Researcher: The target is a FimD/PapC C-terminal domain-containing protein from Pseudomonas: MVKAGFSARKVQRLVITARNSDGEPLPFGAQVSDATGKPLGIVGQAGQFMLGTTHNIQILHVRWGEKPAEQCQLHLDADSQPEEQGYQIRESACL

The starting antibody Fv is: VH: EVQLEQSGAELMKPGASVKISCKATGYVSTHTPMEWIKQRPGHSLEWIGEIYPSNGVTYYNEKVKGKVTFTADASSNTAYMQLSSLTSEDSAVYYCARGDQGLAYWGQGTTLTVSS VL: DIELTQSPATLSVTPGDSVSLSCRASQSIDVSLHWYQQKSHESPRLLIKYVEHSSSGIPSRFSGSGSGTDFTLSINSVETEDFGVYFCQQRQKRPYTFGGGTKLDIK

The predicted pose of the binder on its target:
């Protein structure tokens, strides 16, 4: 009898507080996607959103309009951050 | 605006211990670590490690294992780096630095001289 | 550890020249590469973050490019205030190592 094994991928659980270059929170309702455009989340109050993924995501695209000034990118370093209550908590500037 | 103010220069003998402080003023996120950087004369910058003030978690460069200890005092917004068993190789300028996307804020540096 | 190799070690120029400084990583660091300037007796100053994004207050003559393992800092029309040492740093993986630096000297 062959024993079947499964490897669980590590799920990254992040809480991100995002700000623009002026230090202001990103707009409530802004859409968050990966580099391919796959939706990952929506910005809530105070520029905060959550995401969980089994992939190392290094770049997030945030959009709240059609103009270039209504879009930006968040860079997430691949190295792990300490967790608090099961989440990595980050503050980052959206460029 | 964030400012980082470090303690003054130290002249120490081999085998001693020293504690360097770094006080932050201005807005400081509790989820942004305080990082420590070593620079010996004529050498590049060397990342020593970091401490997350929110929960006290530390990460150390393997090269300083057992040499360096980080602590933080939230009530005074001050981080500390202690170096033990000093040798001449510990003579350097030590910086504290901070930033989410590259190190945007740097202390003025603390010169440590270990004279044998 | 990820090693960063900067070249040349020293670059002698006249104000007004345009220059490029190289930083090469021993393995891919994607775009997690930052540039600092250090003048004599001063703390380093963040110039460029994530390869190409200027830090606050940095003159437009500084720009960055590259990805993966090969990165360049460009200074268009060097000014006398630009002389000093330039360091790259990777933040892809701990320890967050620096390059050896490139000294920009007046010719």
């Amino acid at each position: 009898m062959v024993k079947a094994g499964f490897s669980a991928r590590k799920v990254q659980r992040l809480v991100i507080t995002a700000r623009n270059s002026d230090g202001e929170p990103l707009p409530f309702g802004a859409q968050v996607s990966d580099a391919t455009g796959k939706p990952l989340g929506i910005v809530g109050q105070a520029g905060q959103f959550m995401l969980g993924t089994t992939h190392n995501i290094q770049i997030l695209h945030v959009r709240w309009g059609e103009k270039p000034a209504e879009q930006c990118q968040l860079h997430l370093d691949a190295d792990s951050q300490p967790e608090e209550q099961g989440y990595q908590i980050r503050e980052s500037a959206c460029l | 605006e964030v400012q980082l103010e470090q303690s003054g220069a130290e002249l120490m003998k081999p085998g001693a211990s020293v504690k360097i402080s770094c006080k932050a003023t201005g807005y400081v996120s509790t989820h942004t670590p305080m990082e420590w950087i070593k620079q010996r004369p004529g050498h590049s910058l060397e990342w020593i490690g970091e401490i997350y003030p929110s929960n006290g978690v530390t990460y150390y460069n393997e090269k300083v294992k057992g040499k360096v200890t980080f602590t933080a005092d939230a009530s005074s917004n001050t981080a500390y780096m202690q170096l033990s068993s000093l040798t001449s190789e510990d003579s350097a300028v030590y910086y504290c630095a901070r930033g989410d996307q590259g190190l945007a804020y740097w202390g003025q540096g603390t010169t440590l001289t270990v004279s044998s | 550890d990820i090693e960063l190799t900067q070249s040349p070690a020293t670059l002698s120029v006249t104000p007004g020249d345009s220059v490029s400084l190289s930083c090469r990583a021993s393995q891919s660091i994607d775009v997690s590469l930052h540039w600092y300037q250090q003048k004599s007796h001063e703390s380093p100053r963040l110039l460029i973050k994530y390869v190409e994004h200027s830090s606050s207050g940095i003159p437009s003559r500084f720009s960055g490019s590259g990805s993966g393992t090969d990165f360049t800092l460009s200074i268009n029309s060097v000014e006398t205030e630009d002389f000093g040492v330039y360091f790259c740093q990777q933040r892809q993986k701990r320890p967050y190592t620096f390059g050896g630096g490139t000294k920009l000297d007046i010719k």

Where do they meet?

Modeller: The site spans target strands bearing R19, H75, I89 and E91 to A93, and loops bearing Q58, D77 to E84 and L95. VH faces P82, I89 and E91, while VL covers H75, D79 and L95. Numbering runs sequentially along each chain, and residues without VH or VL are the target's. The structures are computed, and every outcome comes from comparing predicted interfaces rather than from measurement.

Researcher: Taking the start as our template, what does VH V57A + VH G99N + VL K93R do?

Modeller: It is expected to enhance affinity and becomes the template. VH A57 still rests on P82, VH N99 brushes D77 where glycine had no steady contact, and VL R93 grazes D79 as lysine did. A salt bridge also appears between VH D100 and R19. That may explain the gain, but no single swap can take credit.

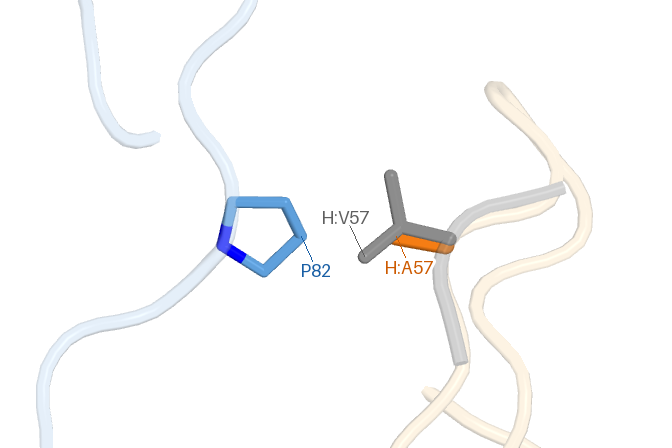
VH V57A beside P82, with the old side chain gray, the new one orange and the target blue. Throughout, dashed lines are the polar contacts of just the one model drawn; the text goes by what most predictions agree on, which may be fewer bonds.

Researcher: What about VH Q101H?

Modeller: Predicted affinity decreases sharply. The CDR-H3 glutamine hydrogen-bonds to S92 and the A93 backbone, whereas the histidine design cannot be placed reliably. A rigid ring may be unable to reproduce those amide contacts.

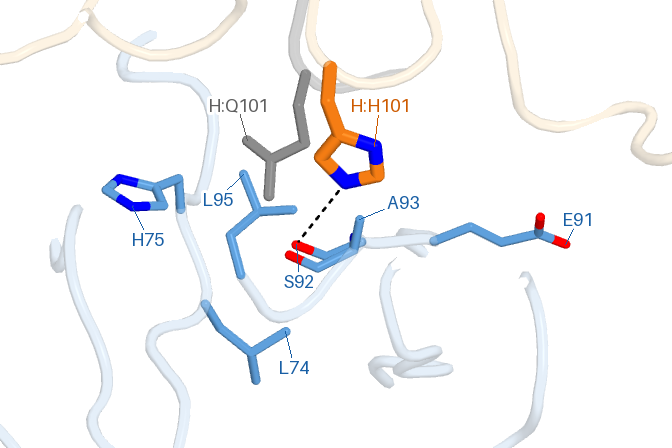
VH Q101H near target H75, S92, A93 and L95.

Researcher: And VL H53Y, in CDR-L2?

Modeller: That is a predicted gain, and it carries forward. Histidine lies against L95; tyrosine keeps that contact and reaches S21, plausibly through its larger ring. The interface also shifts: VL D30 and VL V31 engage H75, while VH Q101 trades its hydrogen bonds for one to the N20 backbone.

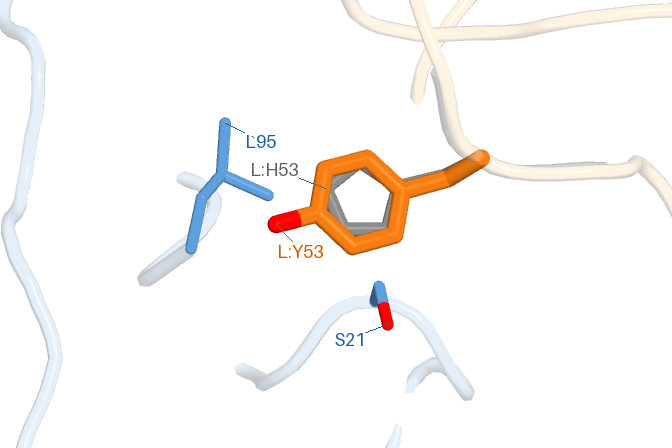
VL H53Y with target S21 and L95, the old binder overlaid on the new pose.

Researcher: How does VL D30Q + VL Y50F fare?

Modeller: The pair is expected to hurt. VL D30's hydrogen bond to H75 gives way to glutamine resting on Q58, and the ring at VL 50 moves from A93 and L95 to H75. VH Q101 also loses its backbone bond. New hydrogen bonds elsewhere, to D77 and Q58, apparently do not compensate.

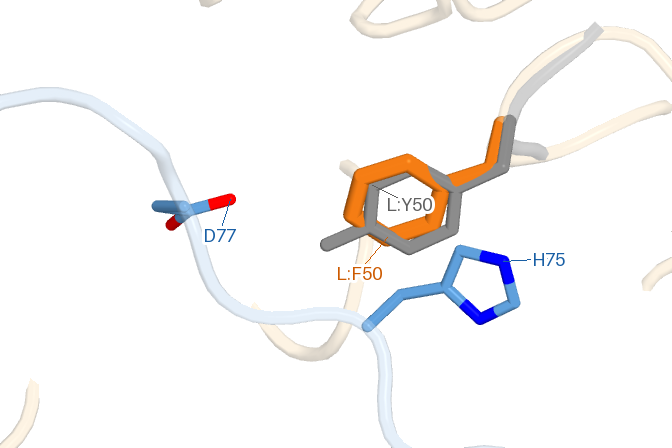
VL Y50F with target H75 and D77, the old binder overlaid on the new pose.

Researcher: What happens with VH S29Y + VL Y50V + VL R94Y?

Modeller: A large predicted loss, with no dependable pose. In the template, VL R94 in CDR-L3 forms a salt bridge with D79 and a hydrogen bond to the S80 backbone. Tyrosine cannot supply that charge. The design also shrinks VL Y50, which covers A93 and L95, and enlarges VH S29 beside E91, so the cause is unresolved.

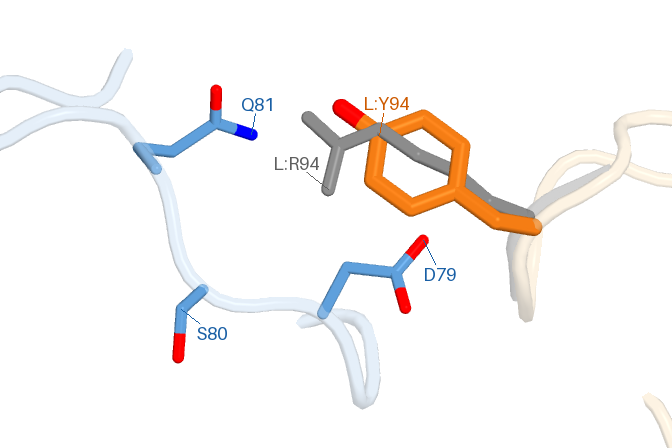
VL R94Y overlaid on the earlier pose, by target D79, S80 and Q81.

Researcher: And VH H31Y + VH D100Q?

Modeller: This is predicted to be severely damaging. VH H31 sits against I89 and VH D100 pairs with R19, but the new side chains have no trustworthy placement. Neutral glutamine gives up the salt bridge, and tyrosine may crowd I89; either could matter.

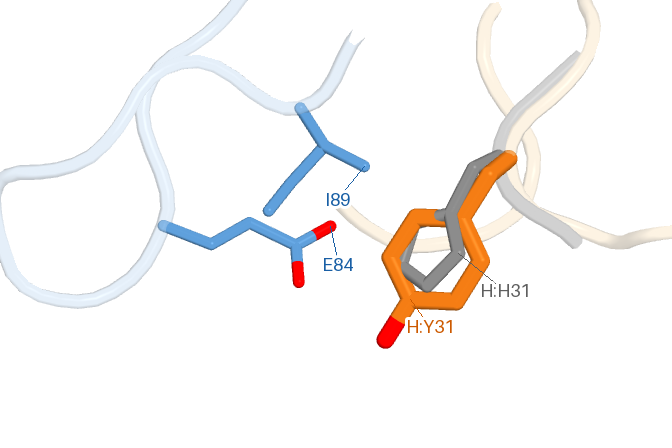
VH H31Y overlaid on the earlier pose, by target E84 and I89.

Researcher: What of VL Y50E + VL Y53F?

Modeller: It is expected to reduce affinity greatly. Both template tyrosines touch L95, and the new design's pose is uncertain. Glutamate probably suits the nonpolar A93 and L95 poorly, though removing the hydroxyl from VL Y53, which also touches S21, may contribute.

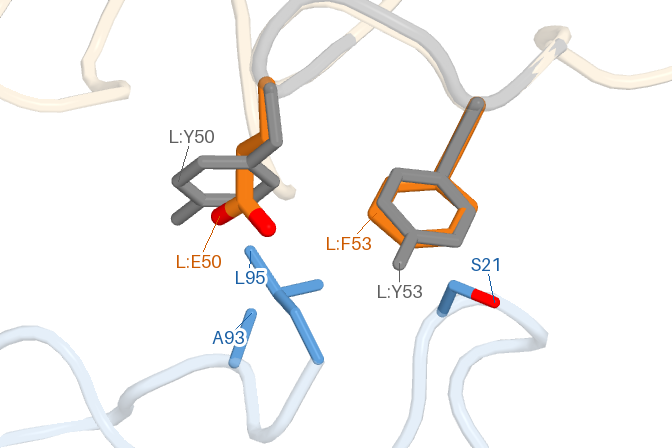
VL Y50E + VL Y53F overlaid on the earlier pose, by target S21, A93 and L95.

Researcher: How about VH Q101K?

Modeller: Predicted affinity decreases steeply. Glutamine bonds to the N20 backbone in this template, and with lysine no convincing complex emerges. Together with the histidine result, this suggests a position suited to a neutral amide of modest size.

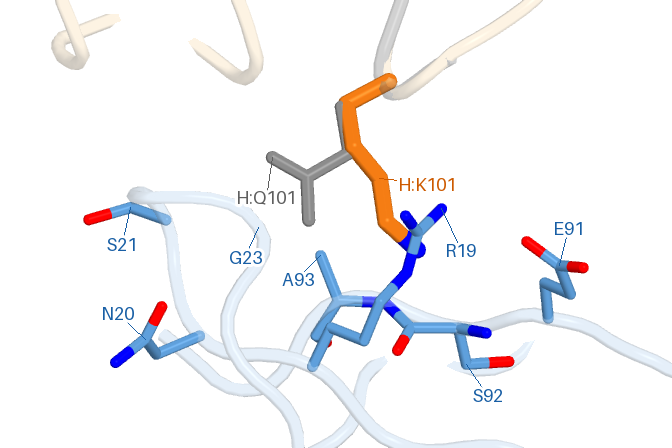
VH Q101K overlaid on the earlier pose, near target R19, N20, S92 and A93.

Researcher: What does VL R93K + VL R94H give?

Modeller: A predicted loss. VL 93 only skims the target with either side chain. VL H94, however, merely grazes D79, giving up arginine's salt bridge and its hydrogen bonds to D79 and S80. That seems the likelier cause, although the swaps are not separated.

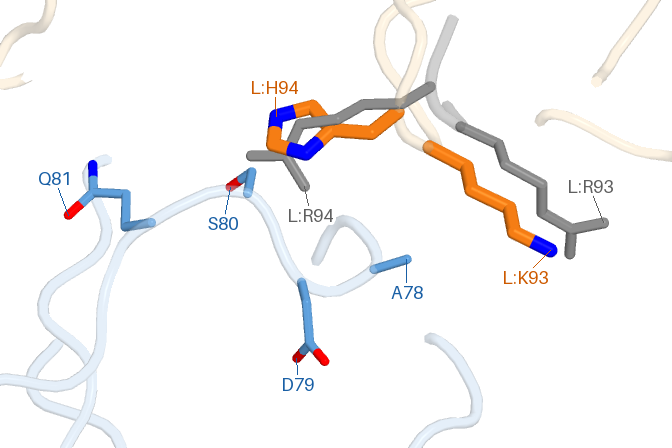
VL R93K + VL R94H alongside target A78, D79, S80 and Q81.

Researcher: And VH S29L, in CDR-H1?

Modeller: It is expected to hurt badly, and the pose becomes unreliable. Serine makes only glancing contact with E91 here, so the contacts do not explain the size of the effect. A small polar residue may suit the loop's shape or its acidic neighbour.

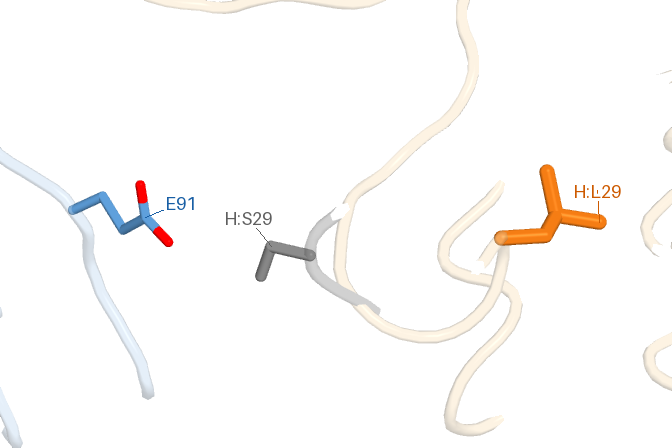
VH S29L overlaid on the earlier pose, beside target E91.

Researcher: What about VL Q92Y?

Modeller: It is predicted to be tolerated, with essentially no change, so the template keeps glutamine. The backbone hydrogen bond to A78 survives, while tyrosine adds a bond to Q58 and lies against D77 and A78. Extra contacts need not raise predicted affinity.

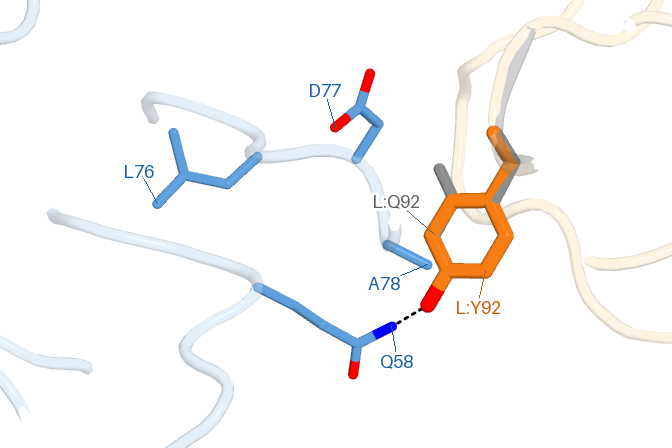
VL Q92Y among target Q58, L76, D77 and A78.

Researcher: How does VH N55S + VH Q101N do?

Modeller: Predicted affinity increases, and both swaps join the template. VH 55 stays at the fringe, near P82 and E84. VH N101 exchanges glutamine's N20 bond for bonds to S92 and the A93 backbone, and touches L95. VH Y27 also engages E91, while VL D30 and VL V31 release H75. The shorter amide may fit this strand better, but its effect is not isolated.

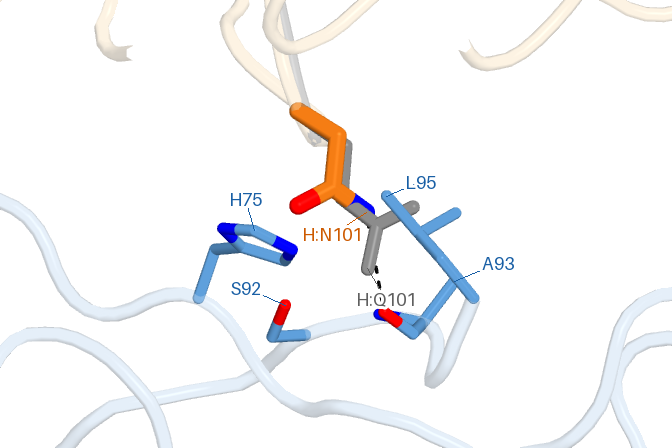
VH Q101N with target H75, S92, A93 and L95, the old binder overlaid on the new pose.

Researcher: And VH Y52K + VL Y50G?

Modeller: That is a heavy predicted loss, leaving no credible pose. VH Y52 lies on Q81 and P82, while VL Y50 now rests on H75 and hydrogen-bonds to D77. Replacing both rings, one with a flexible charged chain and one with no side chain, probably strips packing from two patches.

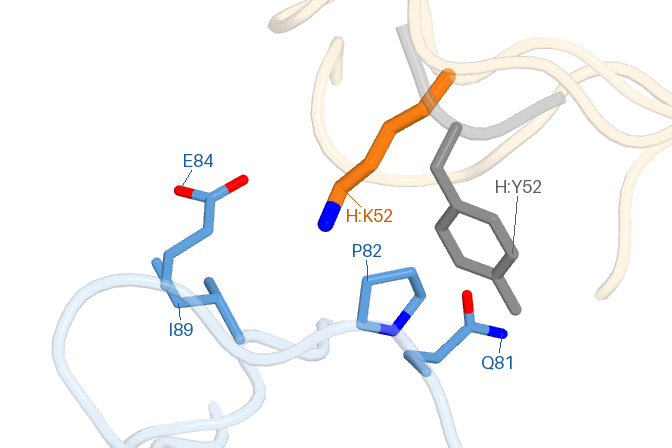
VH Y52K near target Q81, P82, E84 and I89.

Researcher: What follows from VH T32R + VL Y50F + VL R94Y?

Modeller: The combination is predicted to be highly damaging, and its contacts cannot be read with confidence. VH T32 has no steady contact to lose, though arginine adds bulk. The VL swaps remove the hydroxyl that bonds to D77 and the charge that pairs with D79, plausibly loosening the hold on that acidic loop.

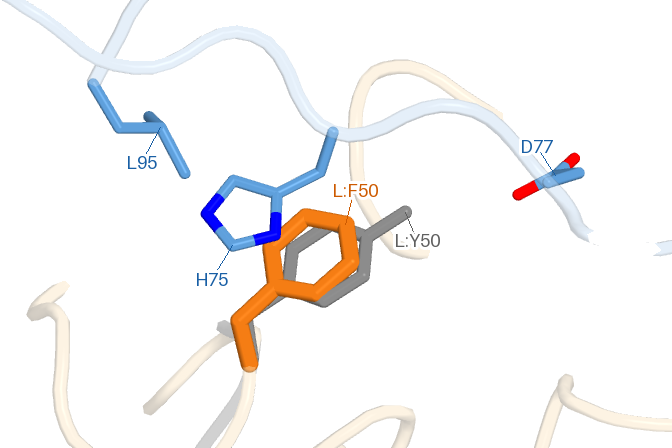
VL Y50F overlaid on the earlier pose, by target H75, D77 and L95.

Researcher: What about VH N99Y?

Modeller: It is expected to reduce affinity. Asparagine only brushes D77, whereas tyrosine lies against it and hydrogen-bonds to it, and VL R91 gains a salt bridge there. But VH Y27 loses packing on E91, and VH N101 on L95. The ring may win local contacts at the expense of the wider fit.

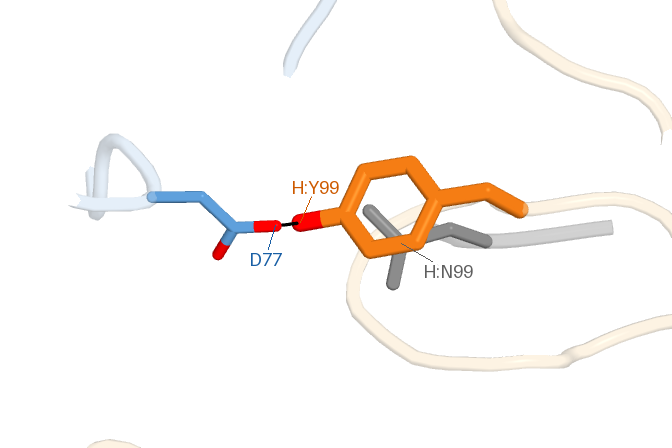
VH N99Y beside target D77.

Researcher: And VH T32I + VL Y50I?

Modeller: This design is predicted to be advantageous and becomes the template. VH I32 leans on E91, where threonine had no steady contact. VL I50 gives up tyrosine's bond to D77 but nestles against Q58, I59 and H75. VH D100 gains a bond to the A93 backbone, while bonds to E84 and S92 disappear and VH E35 approaches the like-charged D77. Added nonpolar packing may outweigh those costs, though neither swap is assessed alone.

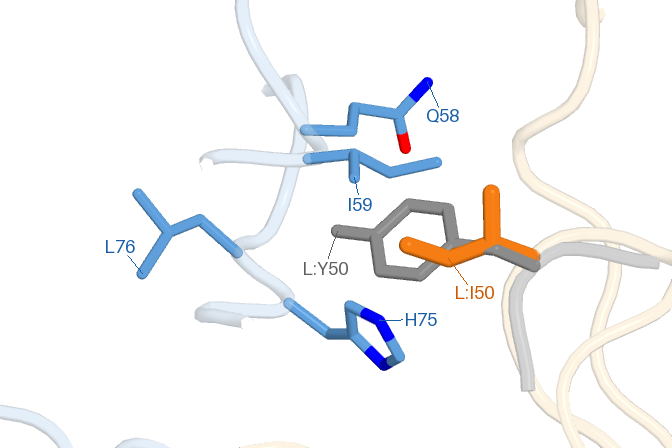
VL Y50I with target Q58, I59 and H75, the old binder overlaid on the new pose.

Researcher: How does VL Y53D + VL R94Y compare?

Modeller: Predicted affinity decreases drastically, and no clear pose remains. VL Y53 now covers I59 and H75, a role for which a short, charged aspartate seems ill suited. Replacing VL R94 also forfeits the D79 salt bridge.

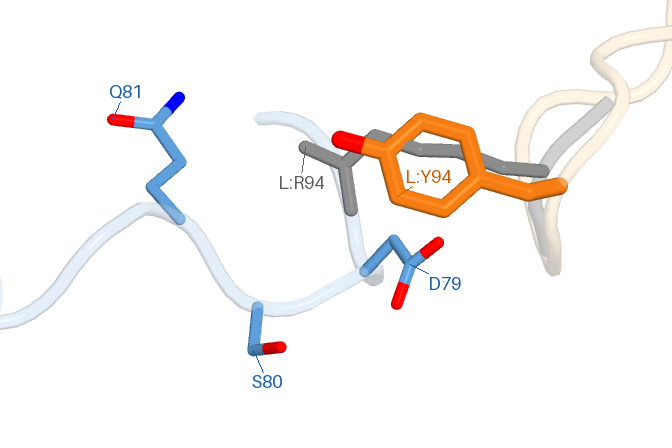
VL R94Y overlaid on the earlier pose, near target D79, S80 and Q81.

Researcher: And VH N99H + VH N101Y?

Modeller: The pair is expected to hurt greatly. In this template VH N99 bonds to D77, and VH N101 bonds to the Q73 and A93 backbones while tucked among H75, A93 and L95. The new design has no reliable placement, perhaps because rings overfill spaces that fit small amides.

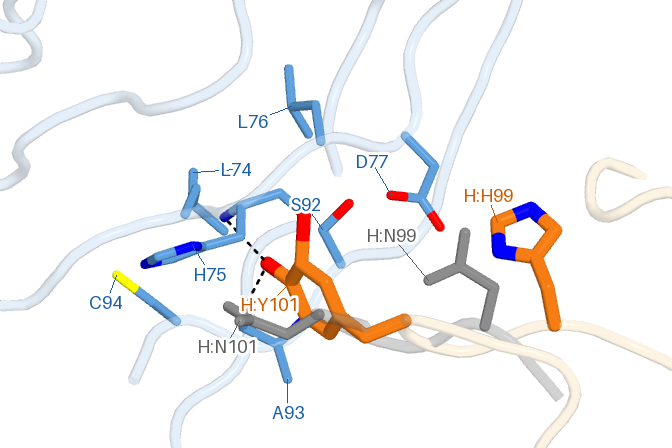
VH N99H + VH N101Y near target H75, D77, S92 and A93.

Researcher: Which design is best overall?

Modeller: The one carrying VH T32I + N55S + V57A + G99N + Q101N and VL Y50I + H53Y + K93R, a large predicted gain over the start, with a confidently modelled interface.

Its sequence is: VH: EVQLEQSGAELMKPGASVKISCKATGYVSTHIPMEWIKQRPGHSLEWIGEIYPSSGATYYNEKVKGKVTFTADASSNTAYMQLSSLTSEDSAVYYCARNDNGLAYWGQGTTLTVSS VL: DIELTQSPATLSVTPGDSVSLSCRASQSIDVSLHWYQQKSHESPRLLIKIVEYSSSGIPSRFSGSGSGTDFTLSINSVETEDFGVYFCQQRQRRPYTFGGGTKLDIK

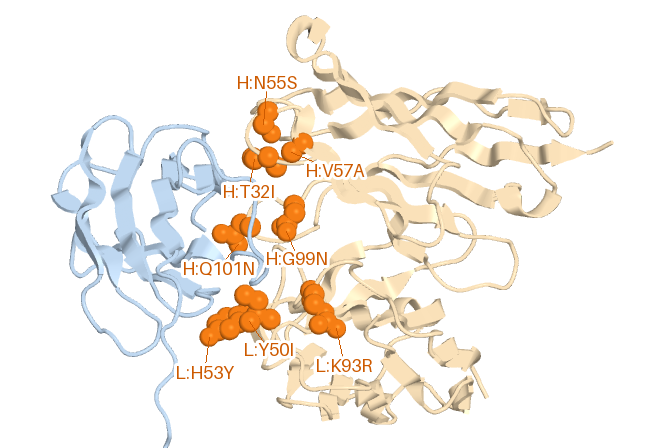
The final complex, with the target pale blue, the binder pale orange and side chains that differ from the start as orange spheres.

Researcher: So what does this target want from a binder?

Modeller: The predictions favor complementary charges: VL R94 at D79, VL R91 at D77 and VH D100 at R19. They favor small amides in CDR-H3, with VH N99 bonding to D77 and VH N101 to the target backbone. Packing comes from VL I50 and VL Y53 on I59 and H75, VH Y52 on P82, and VH Y27 and VH I32 on E91.

They disfavor histidine or lysine at VH 101, tyrosine at VH 99 and leucine in place of the small VH S29. Every design replacing VL R94 is a predicted loss, as is every one with phenylalanine, valine, glutamate or glycine at VL 50, though those swaps always come with others and their individual costs remain uncertain.